# Residue replacements in a minibinder against a Pseudomonadota dioxygenase

The target is a dioxygenase from Pseudomonadota.

Target sequence: MACTNEISAAPVLFLSHGGGPLPLLGHSGHAEMVRTFEKLRTGLPPSPAAIILISAHWEAQPVEVTGGATPSLIYDYYGFPPESYGIKYPALGKPELATAVSRHLNEQGIPSQINGRRGFDHGMFIPLRMLYPKADIPVVQLSLDASLDPGLHVRVGRALREFRAQNIMIIGSGFSFHNLSVFFSPKTPTAGVSIADFTQWLDAVMSGQELSEEERTARLEQWEQAPSARFCHPREEHLLPLHCCFGASGSAVSEIYSFKTMGVESRCYLWNT

Starting binder sequence: MKTLKELIEEFQKLAKKIIEDIENGEVDFDEFDELHKIFKQLIEMGKDDNDDILANAIMQYFYIAEKVKEKKKR

All structures and effects on binding described here are computed predictions, not measurements.

1. The first variant carries I53P in the binder's third helix, where I53 only grazes target Y78. Predicted affinity is essentially unchanged, and the starting design remains the incumbent. Proline keeps the same marginal contact, which suggests that the isoleucine side chain contributes little.

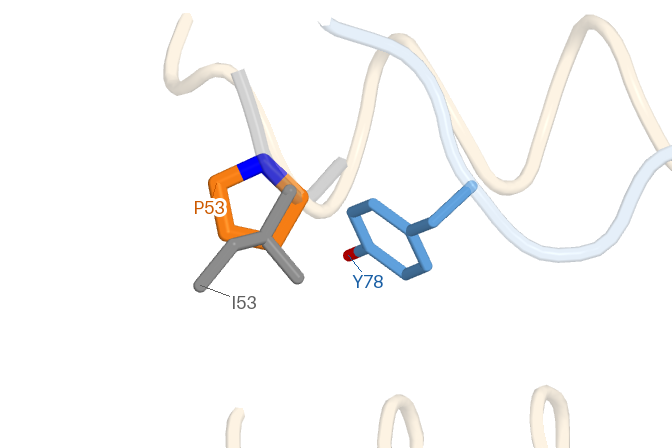
I53P beside target Y78, with the old side chain in gray, the new one in orange and the target in blue. In every panel, a dashed line is a polar contact in that particular model; only those that persist from model to model count as bonds in the text.

2. E66D shortens a helix 3 side chain that lies against target H27 and S28 and hydrogen-bonds to S28, including its backbone. Predicted affinity is higher, and this variant becomes the incumbent. Aspartate preserves these interactions, while the backbone of binder F62 gains a hydrogen bond to target H27. The shorter acid may let the helix settle closer to the target.

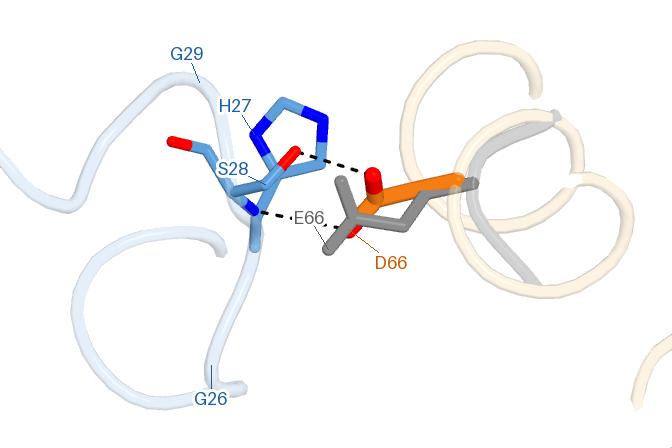
E66D with target G26, H27, S28 and G29.

3. N56S replaces a helix 3 asparagine that rests on target Y78 and hydrogen-bonds to its backbone. The variant has lower predicted affinity and is set aside. Serine interacts with Y78 in the same way, but binder E23 loses contact with target P82, and binder A55 with target L180. Holding the bond with a shorter side chain may shift the binder.

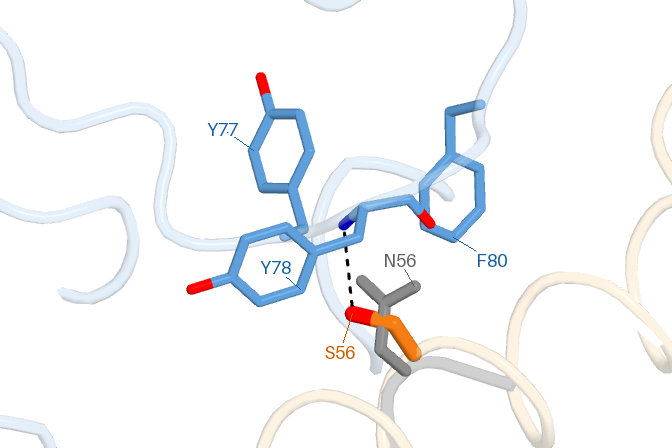
N56S with target Y77, Y78 and F80.

4. I19E, F39M and D66N alter helices 1, 2 and 3, where the incumbent residues meet target P81, F184 and the H27–S28 segment, respectively. Predicted affinity is far lower, so the incumbent stands. M39 still contacts F184, but E19 only skims target G79, F80 and P81, and N66 loses the bond to the S28 backbone. A charge beside a nonpolar patch and a looser hold on S28 are both plausible costs.

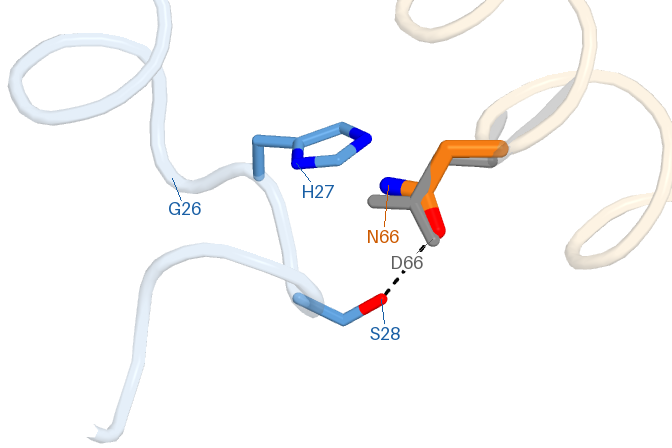
D66N with target G26, H27 and S28.

5. A57N and Q60V both fall in helix 3. A57 has no stable target contact, whereas Q60 lies on target G79 and F80 and hydrogen-bonds to the G79 backbone. The pair gives higher predicted affinity and is carried forward. V60 retains the packing without the bond, and N57 lightly touches target Y78, from which binder Q12 eases away. A compact nonpolar group may suit the F80 ring, although neither replacement is tested alone.

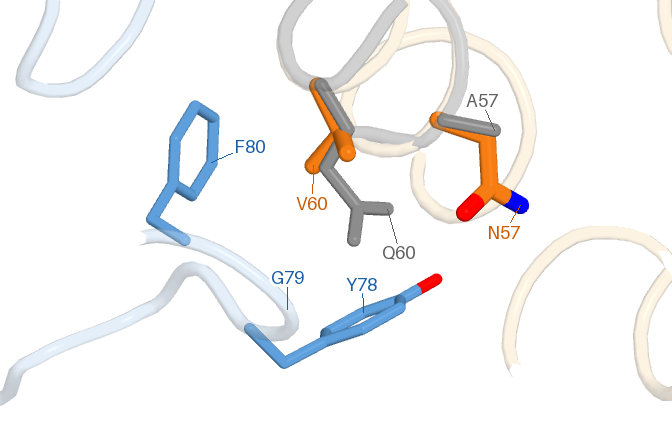
Q60V and A57N with target Y78, G79 and F80.

6. The next variant combines K40F in helix 2 with I53F and Y63I in helix 3. K40 has no consistent partner, I53 brushes target Y78, and Y63 sits against target L22, L25 and P81. Predicted affinity is much lower, and the incumbent is retained. No reliable binding arrangement emerges, so contacts cannot explain the result. Removing the tyrosine ring from its hydrophobic patch is one possible cause.

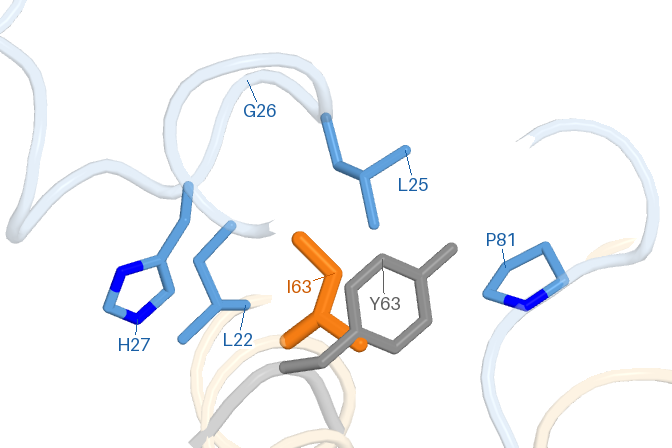
Y63I with target L22, L25, H27 and P81.

7. E23N removes a helix 1 charge near the like-charged target E83, and D66P replaces the aspartate that contacts target H27 and bonds to S28. Together they give far lower predicted affinity and are dropped. N23 has no lasting contact, and P66 merely grazes H27. Binder N56 also loses its bond to target Y78, and binder Y63 its contact with target L22. Proline cannot reproduce the S28 bonds and may distort the helix, probably outweighing any relief of repulsion.

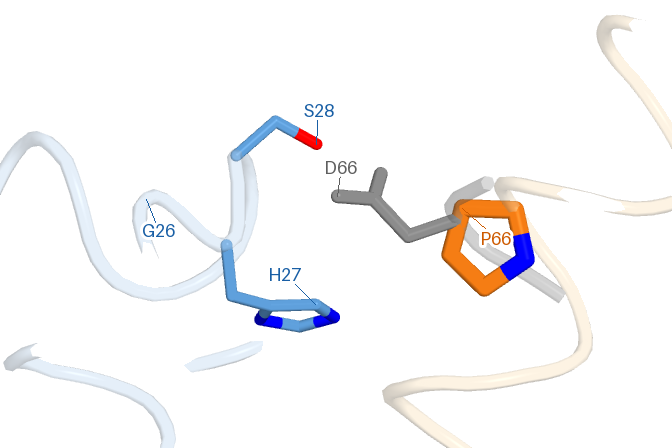
D66P with target G26, H27 and S28.

8. Q12N shortens a helix 1 residue at the edge of target Y78. Alongside it, F62N replaces a helix 3 residue that contacts target F183, F184 and M262 and bonds through its backbone to H27. Predicted affinity is sharply lower, leaving the incumbent in place. The binder adopts a different orientation, with N12 on target F184 and N62 against target Y77 and Y78. Losing the phenyl ring plausibly removes a hydrophobic anchor for the original arrangement.

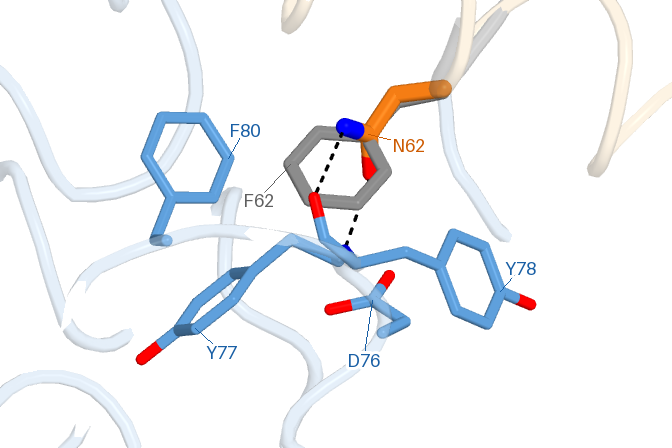
F62N with target D76, Y77, Y78 and F80, with the old binder laid onto the new pose.

9. M59R, Y63L and D66N run along one face of helix 3. M59 nestles among target G19, L22, F80 and M262, Y63 covers target L22, L25 and P81, and D66 bonds to target S28. With far lower predicted affinity, the variant is discarded. Its placement is too uncertain to assign contacts. Arginine in a largely nonpolar pocket could be costly, but so could either accompanying replacement.

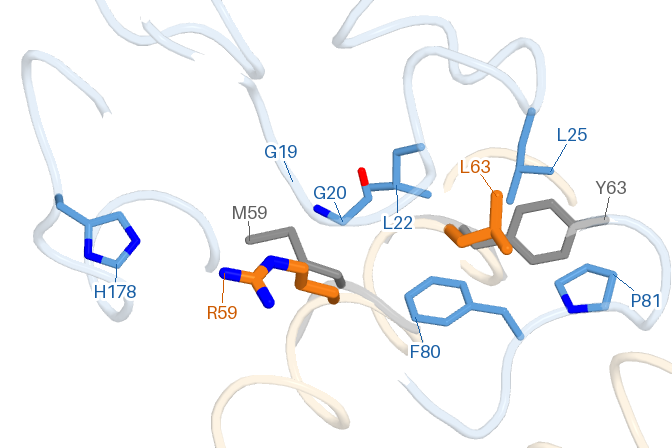
M59R and Y63L with target G19, L22, L25, F80 and P81, with the variant laid onto the earlier design's pose.

10. N56L, F62S and D66H also lie in helix 3. They replace the hydrogen-bonding partners of target Y78 and S28 and the ring that meets target F183, F184 and M262. Predicted affinity is lower, and the incumbent stays. The binder docks differently, placing L56 on target F183 and M262, S62 on Y78 and F80, and H66 on Y78. These contacts apparently fail to compensate for the original ones.

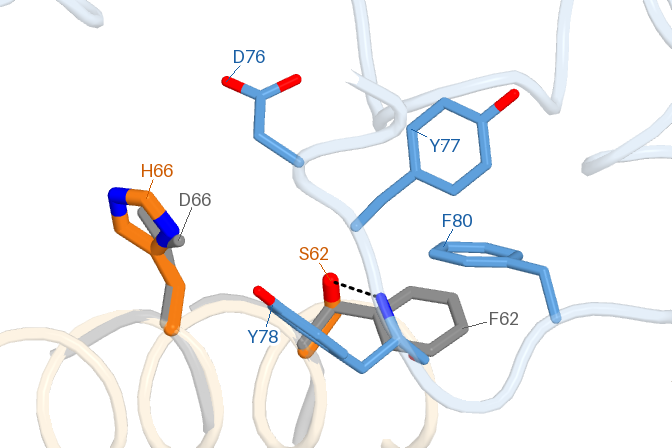
F62S and D66H with target D76, Y77, Y78 and F80, with the old binder laid onto the new pose.

11. I53L changes the residue bordering target Y78, while D66P again replaces the aspartate at target H27 and S28. The result is much lower predicted affinity, and neither is kept. L53 remains peripheral, P66 has only faint contact with H27, and binder D52 approaches the like-charged target E237. Because position 53 tolerates proline and both D66P variants fare poorly, the change at 66 is the likelier cause.

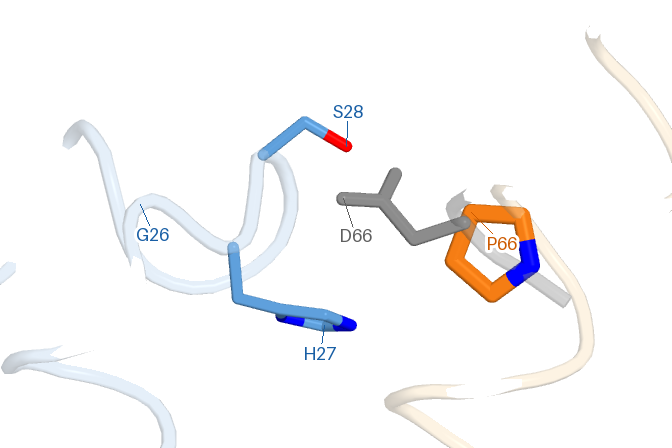
D66P beside target G26, H27 and S28.

12. F39L in helix 2 accompanies A55E and M59Y in helix 3. F39 contacts target F184, A55 contacts target L180, and M59 occupies the pocket of target G19, L22, F80 and M262. Predicted affinity is higher, making this the incumbent. Each new residue retains those partners, E55 adds a hydrogen bond to target H178, and binder I43 gains contact with target S181. The added bond and fuller filling of the pocket by tyrosine may both help, but their shares cannot be separated.

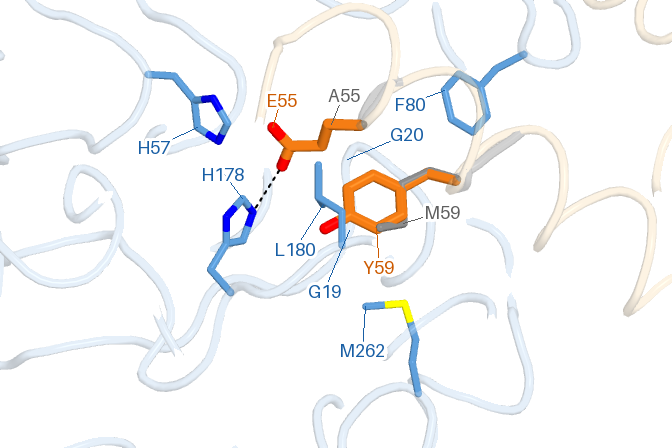
M59Y and A55E with target G19, F80, H178, L180 and M262.

13. Q12V and E55L put nonpolar side chains where the incumbent now hydrogen-bonds to target Y78 and H178, respectively. Predicted affinity comes out lower, so Q12 and E55 stay. V12 rests against Y78 and L55 against target H178 and L180, without the bonds. Nonpolar contact seems an inadequate substitute at one or both sites.

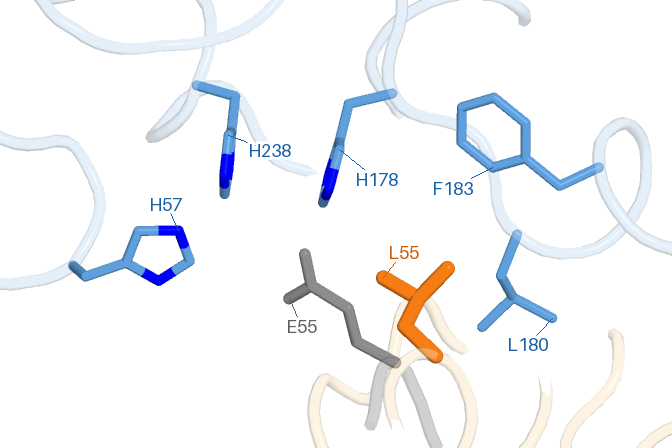
E55L with target H57, H178, L180, F183 and H238.

14. V60A and Y61H reduce neighbouring helix 3 side chains that lean on target F80 and F184, respectively. The variant shows far lower predicted affinity and is not adopted. A60 still reaches F80, but H61 scarcely meets F184, and binder Y59 loses contact with F80. Reduced hydrophobic packing probably outweighs new hydrogen bonds from binder N57 and the I53 backbone to target Y78.

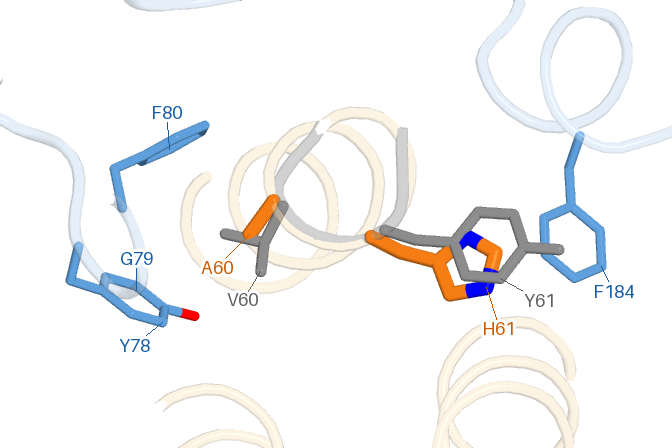
V60A and Y61H with target Y78, G79, F80 and F184.

15. I58V trims a helix 3 side chain that sits against target L180. Predicted affinity is about the same, and the incumbent is kept. Valine only brushes L180, while binder E55 gains packing against target H178, which may offset the small loss.

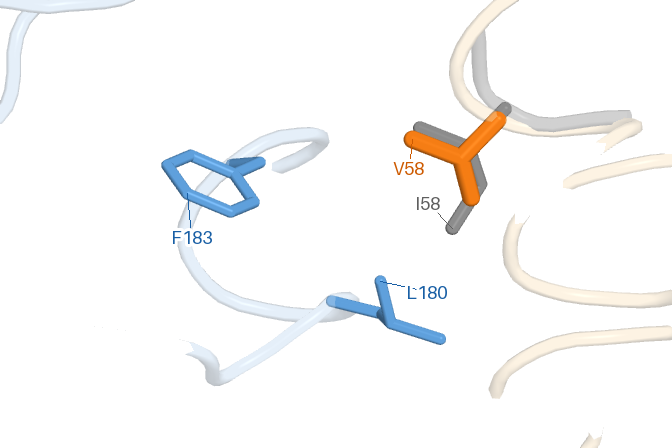
I58V with target L180 and F183.

The best design is variant 12, which carries F39L, A55E, A57N, M59Y, Q60V and E66D. Its predicted affinity is far higher than that of the starting design, and its interface is modelled with confidence.

Final binder sequence: MKTLKELIEEFQKLAKKIIEDIENGEVDFDEFDELHKILKQLIEMGKDDNDDILENNIYVYFYIADKVKEKKKR

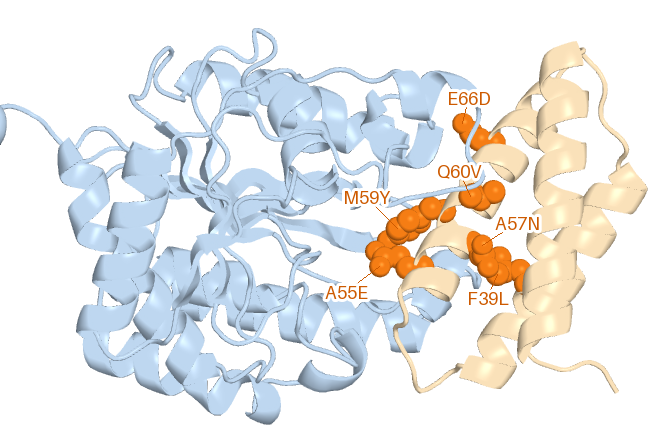
The final complex, with the target in pale blue, the binder in pale orange and side chains that differ from the start as orange spheres.

The predictions favor a binder whose third helix carries a broad hydrophobic surface. Tyrosine at binder position 59 fits among target G19, L22, F80 and M262, where methionine is also accommodated, and valine at 60 suits target F80. Aromatic residues at binder positions 61, 62 and 63 cover target F184, the F183–M262 patch and the L22–L25–P81 patch, respectively. Nonpolar binder residues 19, 39, 43 and 58 add support at target P81, F184 and L180.

Around this surface, the predictions favor specific hydrogen bonds. The clearest preferences, each isolated by a single replacement, are aspartate over glutamate at binder position 66, facing target S28, and asparagine over serine at 56, facing the target Y78 backbone. Binder Q12 also bonds to Y78, and binder N50 and E55 to target H178.

Binder positions 53 and 58 tolerate some change. The changes to avoid, inferred from combined replacements, are proline or other departures from an acid at 66, loss of the large aromatic rings at 61 to 63, alanine at 60, charges at 19 or 59, and nonpolar residues at 12 and 55.